# Substitutions in a nanobody directed at a tRNA methyltransferase

Target, a Bacillaceae tRNA methyltransferase or possibly one domain of it: MGHLKIFQKIINHKINSITGRELLKYGKQFQISITNEQAEQIAAHLRGKNVNIFNDGERKNLINELANIVGNKKANEINRLFVSFTK

Starting nanobody: EVQLVESGGGLVQPGGSLTLSCAASGFTVLTHGIAWYRQAPGKKRELVAGIVVPDIQIYMDSVKGRFTISRDNAKNSVYLQMNSLRAEDTAVYYCARLSLSGKDSGKPLHSWGQGTLVTVSS

The site is largely helical, with the target's nonpolar Leu4, Phe7, Ile10, Ile11, Phe30, Phe54 and Phe85 lying among His3, Lys14, Tyr26 and the terminal Thr86 and Lys87. The starting binder meets it with two loops, CDR2 and CDR3, and framework residue Leu47. Numbering runs sequentially along each chain and follows no antibody scheme. Every structure and every judgment of binding here is computed rather than measured.

1. Ser99Asn alters a CDR3 residue that only grazes target Lys87. The predicted interface after this substitution is more stable, and the variant becomes the incumbent. Asn99 has no lasting partner on the target, while binder Leu100 loses target Phe54 and binder Ser101 loses a hydrogen bond to the backbone of target Thr86. The contacts do not explain the gain.

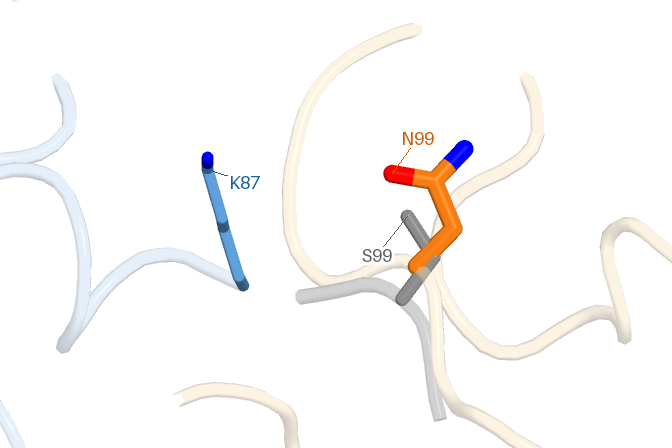
Ser99Asn beside target Lys87, with the old side chain in gray, the new one in orange and the target in blue. The close-ups each come from a single predicted structure, whose polar contacts are dashed; the text follows the consensus of the predictions, so the two can differ.

2. Ile56Asp places a carboxylate in CDR2, where isoleucine rests against target Ile10, Ile11 and Lys14. Predicted binding persists about unchanged, and the incumbent stays. Asp56 keeps the contact with Ile10, gives up Ile11 and forms a salt bridge with Lys14. The ion pair may roughly repay the lost nonpolar contact.

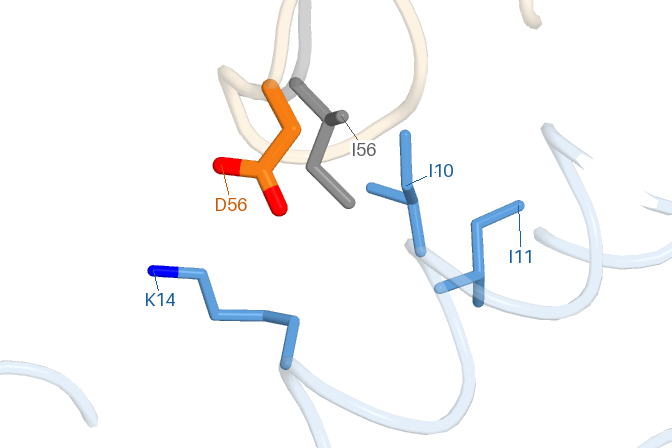
Ile56Asp with target Ile10, Ile11 and Lys14.

3. Leu100Ile changes a CDR3 residue that touches target Phe7 and Lys87 and hydrogen-bonds through its backbone to target Gln8. Carrying it, the binder forms an interaction predicted to be weaker than the incumbent's. Ile100 loses those partners and meets target Phe54 instead. The two residues are isomers, so the likely cause is shape: isoleucine branches closer to the backbone.

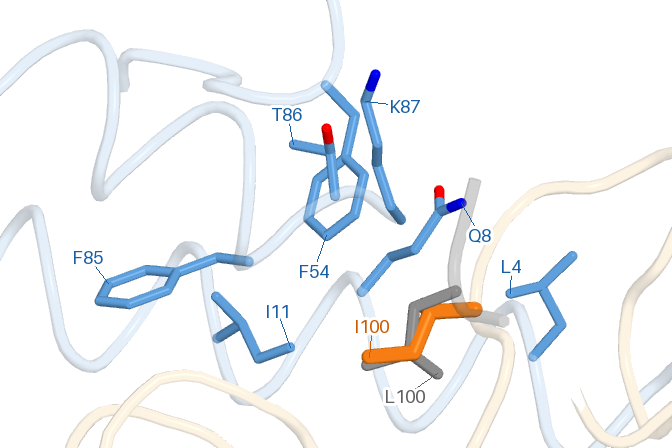
Leu100Ile among target residues including Gln8, Phe54 and Lys87.

4. Pro54Ala and Leu100Asp together replace the CDR2 proline lying against target Tyr26 and Phe85 and the leucine beside target Phe7 and Lys87. The modelled interface is far less stable, and the binder cannot be placed with confidence. Holding a charge against a largely nonpolar surface is probably costly, although the effect of losing the proline is not separated out.

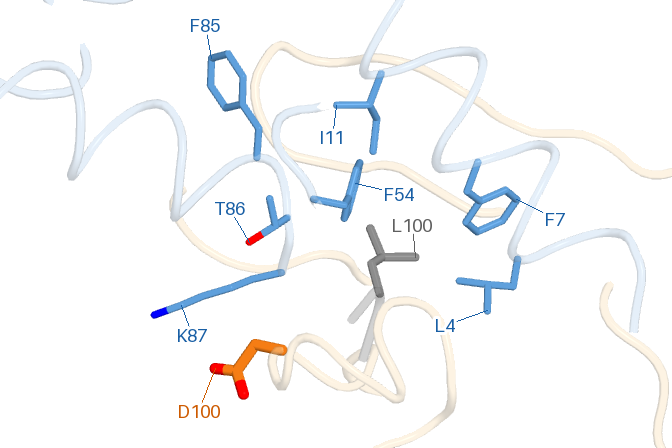
Leu100Asp, laid onto the earlier design's pose, near target Leu4, Phe7, Phe54 and Lys87.

5. Pro54Val exchanges the ring that touches target Tyr26 and Phe85 for a small branched side chain. Binding is expected to remain about the same, so proline is retained. Val54 meets target Phe30, Ser84 and Phe85, and binder Val53 leaves Phe85 to pair backbones with target Lys87. The loop appears to trade one set of contacts for another of similar worth.

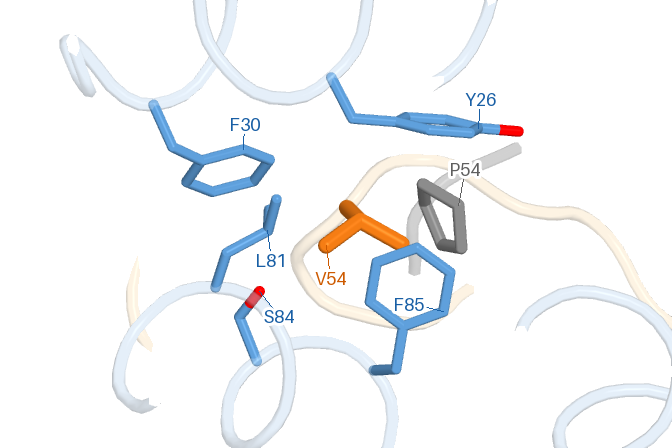
Pro54Val with target Tyr26, Phe30, Ser84 and Phe85.

6. Pro54Met replaces the same proline, while Ile58Ser shortens a CDR2 residue resting on target Phe7 and Ile10. With both, the computed interaction roughly matches that of the incumbent, which stays. Met54 reaches target Lys14 and Tyr26, and Ser58 keeps only Phe7. A gain at one position could offset a loss at the other, or both could be neutral.

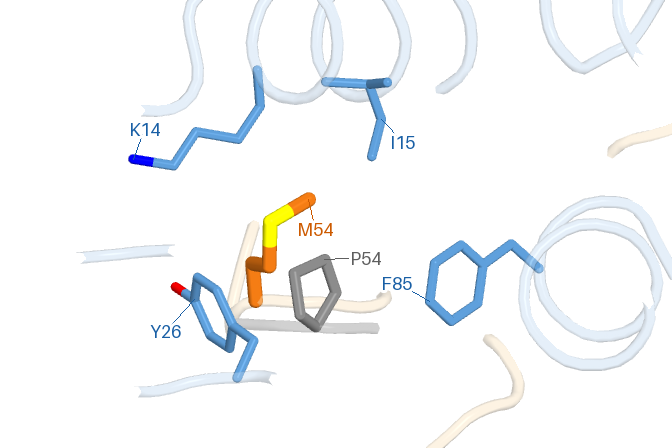
Pro54Met with target Lys14, Ile15, Tyr26 and Phe85.

7. Asp55Tyr puts an aromatic ring in place of the CDR2 carboxylate that forms a salt bridge with target Lys25. The interface is predicted to be far less stable, and no reliable arrangement of the complex emerges. The ion pair may be an important anchor, or the ring may be too bulky for this part of the loop.

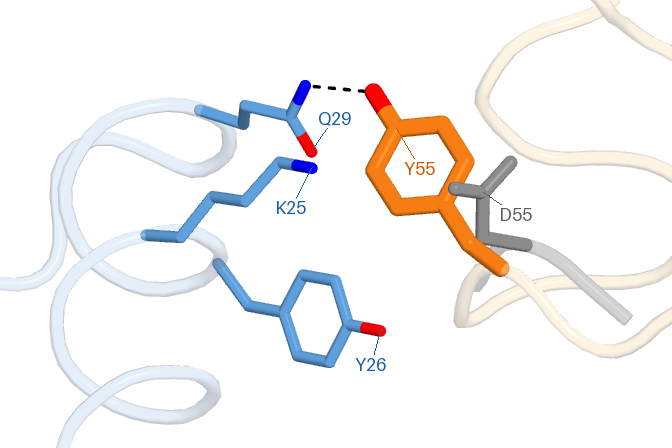
Asp55Tyr with target Lys25, Tyr26 and Gln29.

8. Leu100Glu brings an acidic side chain to the position where leucine touches target Phe7 and Lys87. Predicted binding deteriorates sharply. The binder's placement is too uncertain for new contacts to be assigned. Because this substitution stands alone, it gives clearer grounds than variant 4 for inferring that a carboxylate cannot replace leucine's nonpolar surface.

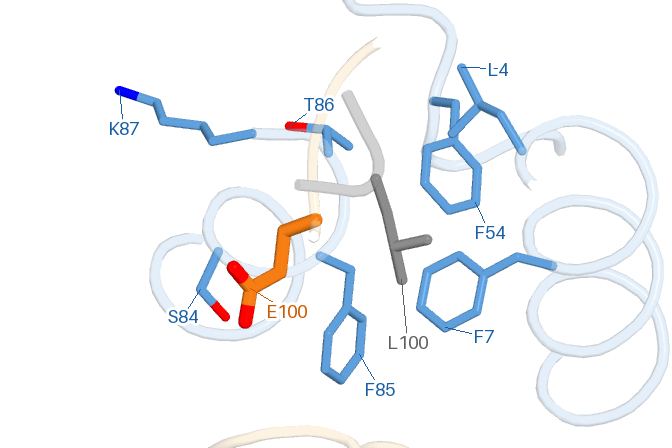
Leu100Glu among target residues including Leu4, Phe7, Phe54 and Lys87.

9. Ile58Phe enlarges the side chain lying against target Phe7 and Ile10. The modelled interaction is weaker than the incumbent's. Phe58 keeps both partners, but binder Val52 loses target Phe7 and binder His32 loses target Lys87, while binder Leu100 gains target Leu4. The ring may shift the binder enough to loosen the fit elsewhere.

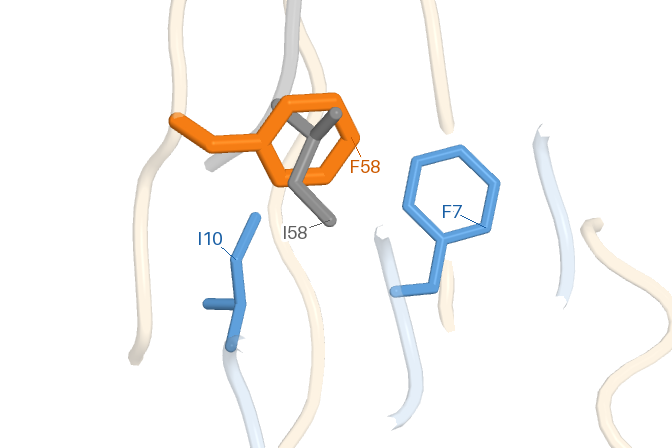
Ile58Phe with target Phe7 and Ile10.

10. Leu100Lys sets a positive charge where leucine meets target Phe7 and Lys87. The computed interface is far less stable, with no dependable binding geometry. Repulsion from Lys87 could contribute, but glutamate fares similarly, so the simpler inference is that this site disfavors charge of either sign.

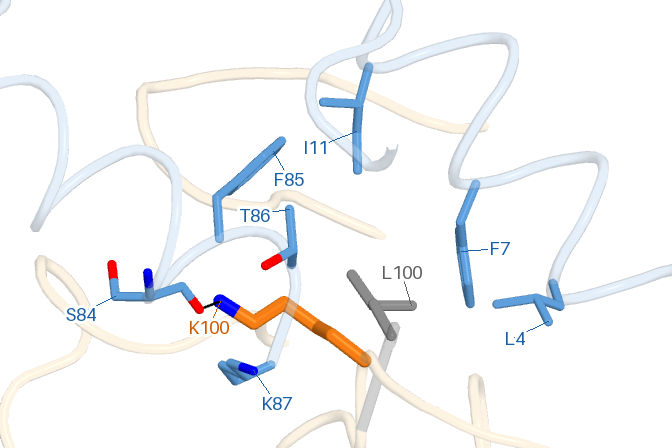
Leu100Lys among target residues including Phe7, Ile11 and Lys87.

11. Ile56Val trims the residue touching target Ile10, Ile11 and Lys14, and Ser105Lys adds charge at a CDR3 position with no persistent contact in the incumbent. Binding is predicted to deteriorate. The model does not settle on a placement, so the contacts offer no explanation, and neither substitution can be blamed alone.

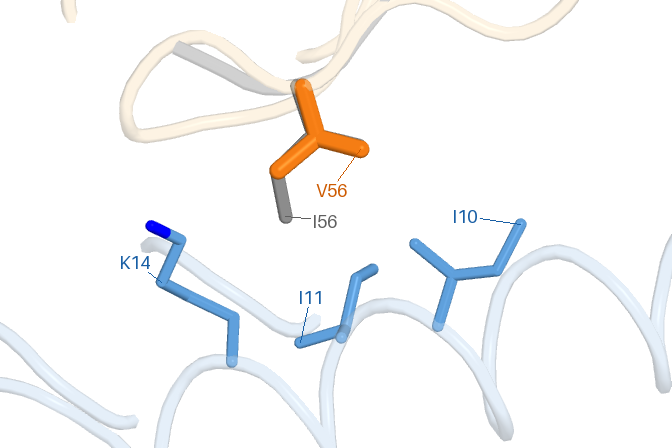
Ile56Val, laid onto the earlier design's pose, with target Ile10, Ile11 and Lys14.

12. Val52Tyr and Ile58Tyr replace two CDR2 residues that share target Phe7, the valine also touching target Ile11 and the isoleucine target Ile10. Carrying both, the binder is expected to interact more weakly than the incumbent, and its position is uncertain. Two large rings may crowd this face of the helix, a reading consistent with Ile58Phe.

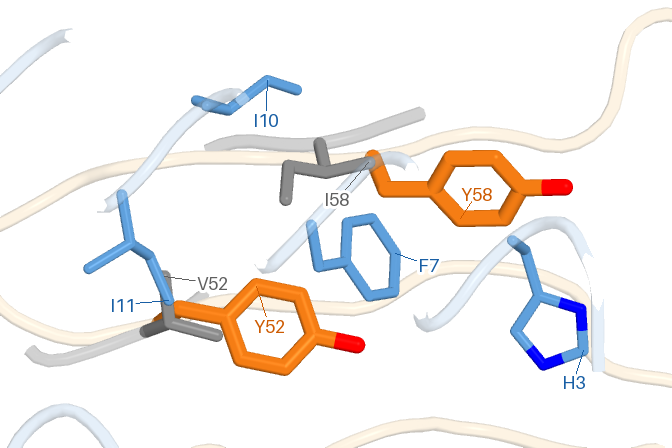
Val52Tyr and Ile58Tyr with target His3, Phe7, Ile10 and Ile11.

13. Val52Trp and Leu100Tyr introduce aromatic rings where valine meets target Phe7 and Ile11 and leucine meets target Phe7 and Lys87. The predicted interface is less stable, and the complex has no trustworthy geometry. Excess bulk around Phe7 is again plausible, though the share of each substitution is unknown.

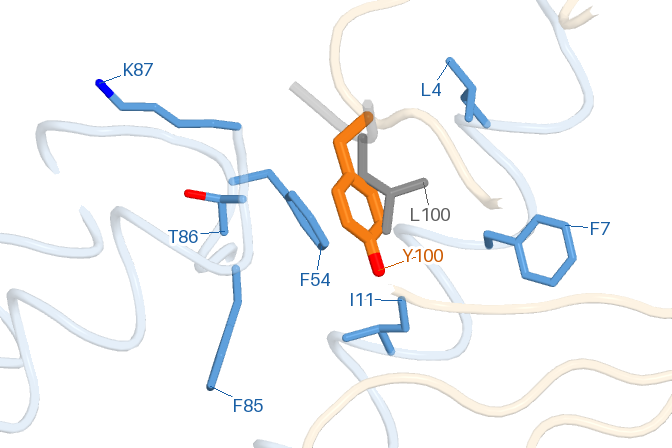
Leu100Tyr among target residues including Leu4, Phe7, Ile11 and Lys87.

14. Pro54Phe replaces the proline against target Tyr26 and Phe85, and Gly102Pro replaces a CDR3 glycine with no regular partner. Predicted binding improves, and both substitutions pass into the incumbent. Binder Phe54 keeps the proline's partners and adds target Lys14 and Ile15, while Pro102 meets the target's own Phe54. Binder Thr31 also gains target Phe85, and binder Val53 gains target Ile11. The aromatic ring may fill space that proline leaves open, and the new proline may stiffen CDR3, but the credit cannot be divided.

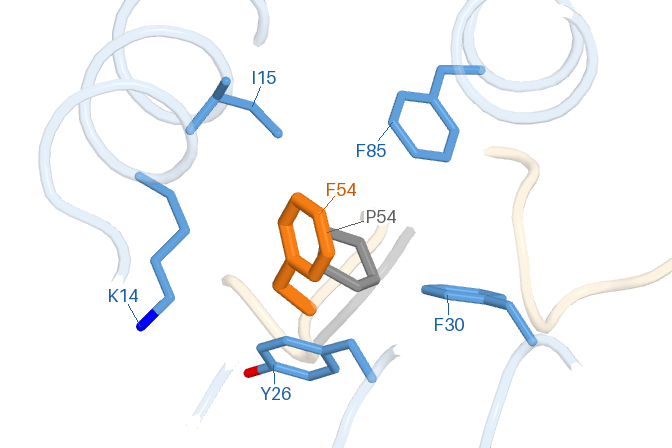
Pro54Phe with target Lys14, Ile15, Tyr26, Phe30 and Phe85.

15. Ile58His puts a small polar ring where isoleucine touches target Phe7 and Ile10. The modelled interaction about matches the incumbent's, and isoleucine stays. His58 holds Phe7 and exchanges Ile10 for target Ile6. Taken with the serine, phenylalanine and tyrosine variants, this suggests that the position accepts polarity more readily than a large ring.

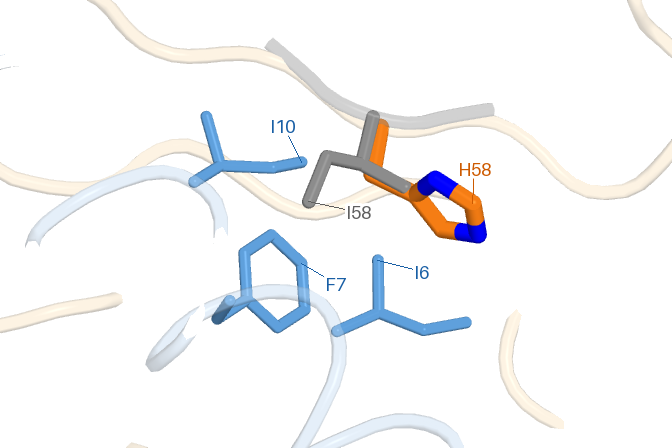
Ile58His with target Ile6, Phe7 and Ile10.

16. Phe54Asp exchanges the binder ring lying among target Lys14, Ile15, Tyr26 and Phe85 for a carboxylate. The computed interface is far less stable. Asp54 forms salt bridges with target Lys14 and Lys25 and still touches Tyr26, but it loses Ile15 and Phe85 and sits near the like charge of target Glu22. The new ion pairs apparently cannot repay the repulsion and the lost nonpolar burial.

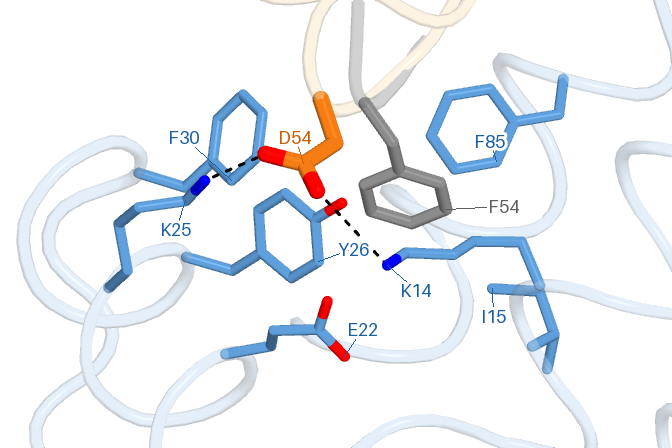
Phe54Asp among target residues including Lys14, Glu22, Lys25, Tyr26 and Phe85.

17. Gly33Thr in CDR1 and Lys107Glu in CDR3 alter two residues that have no sustained contact with the target. Predicted binding improves greatly, and the variant becomes the incumbent. Thr33 now rests on target Phe7, whereas Glu107 remains without a partner. Binder Leu100 gains a hydrogen bond between its backbone and that of target Thr86, binder Thr31 moves from target Phe85 to Leu81, and binder Tyr37 loses a hydrogen bond to target His3. Threonine may fill a gap beside Phe7, and the charge reversal may suit a lysine-rich target at a distance; neither effect is isolated.

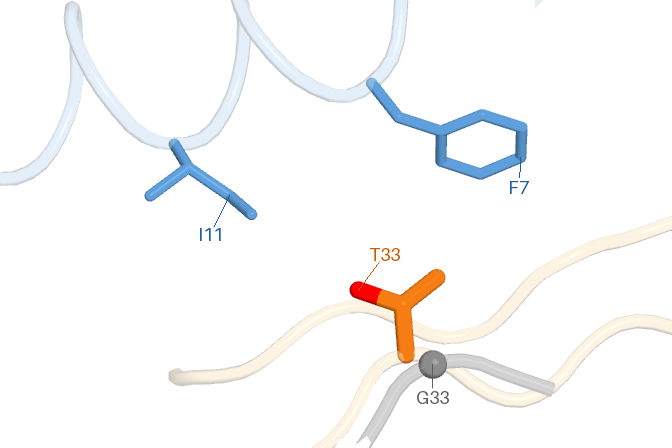
Gly33Thr with target Phe7 and Ile11.

18. Leu30Phe and Leu100Phe enlarge two binder leucines. The first, in CDR1, touches target Gln29 and Phe30; the second now lies among target Leu4, Phe7, Phe54 and Thr86, with backbone hydrogen bonds to Gln8 and Thr86. The interaction is predicted to be far weaker than the incumbent's. Binder Phe30 keeps only target Phe30. Binder Phe100 adds packing against target Gln8 and Ile11 but loses both hydrogen bonds. The ring may push the loop backbone out of register despite its wider reach, although the CDR1 change could also contribute.

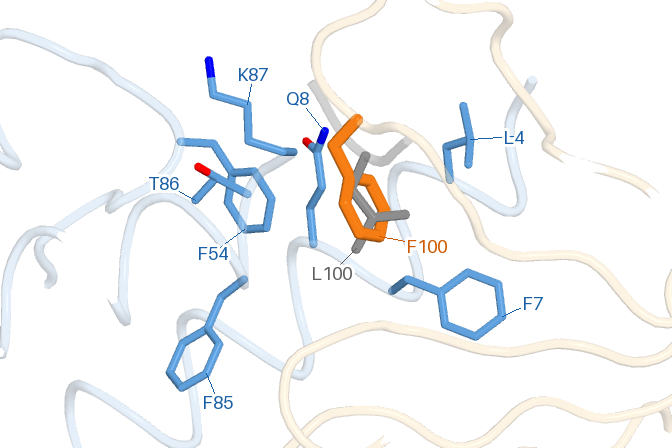
Leu100Phe among target residues including Leu4, Phe7, Gln8, Phe54 and Thr86.

19. Val53Pro replaces a CDR2 residue touching target Phe85, and Gly106Ser changes a CDR3 residue with no stable contact. The modelled interface is more stable, and both substitutions are kept. Pro53 spans target Ile11 and Phe85, while Ser106 finds no lasting partner. Binder Tyr37 regains its hydrogen bond to target His3, and binder Pro102 meets target Met1. Proline may hold CDR2 in a suitable shape, though serine could also help by limiting the flexibility of CDR3.

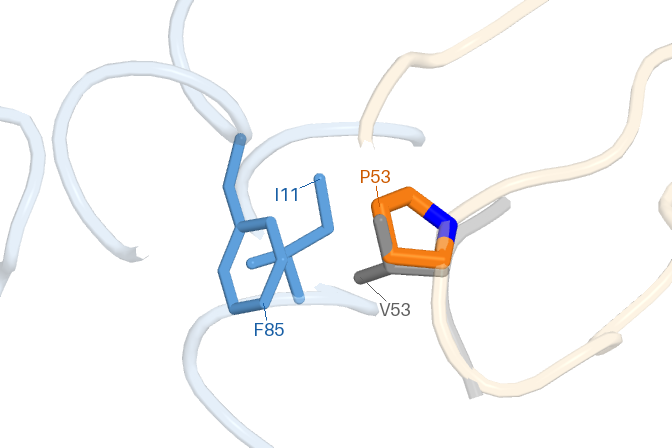
Val53Pro with target Ile11 and Phe85.

The best design overall is variant 19, predicted to bind far better than the starting nanobody through a confidently modelled interface. It carries Gly33Thr, Val53Pro, Pro54Phe, Ser99Asn, Gly102Pro, Gly106Ser and Lys107Glu.

Final nanobody: EVQLVESGGGLVQPGGSLTLSCAASGFTVLTHTIAWYRQAPGKKRELVAGIVPFDIQIYMDSVKGRFTISRDNAKNSVYLQMNSLRAEDTAVYYCARLNLSPKDSSEPLHSWGQGTLVTVSS

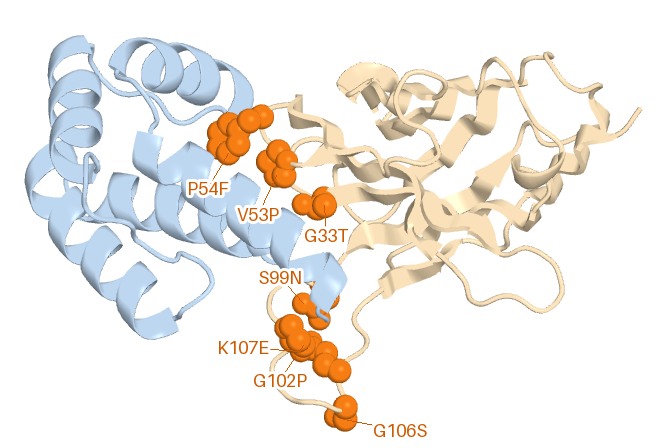
The final complex, with the target in pale blue, the binder in pale orange and the side chains that differ from the start as orange spheres.

The predictions favor a binder that surrounds target Phe7 with small or medium, mostly aliphatic side chains: Thr33, Leu47, Val52, Ile58, Leu98 and Leu100. Binder position 100 appears especially selective. Leucine there combines nonpolar contact with backbone hydrogen bonds to target Gln8 and Thr86, and its neighbor Ser101 also pairs with the Thr86 backbone.

Toward target Ile15, Tyr26 and Phe85 there is room for a ring. The favored design has phenylalanine at binder position 54, flanked by Pro53 and by Asp55, which pairs with target Lys25 in the earlier models. Binder Thr33, Pro53 and Phe54 arrive together with Glu107, Ser106 and Pro102 respectively, so the evidence supports them as pairs, while Asn99 is favored for no evident structural reason. Positions 56 and 58 allow some polarity, accepting aspartate and histidine respectively without predicted gain.

The predictions disfavor a charge or isoleucine at binder position 100, aspartate at 54, tyrosine at 55 and phenylalanine at 58, as well as the combinations that put large aromatic rings at 52 or 100. On this surface, they reward a close nonpolar fit with intact backbone hydrogen bonds more consistently than added bulk or extra salt bridges.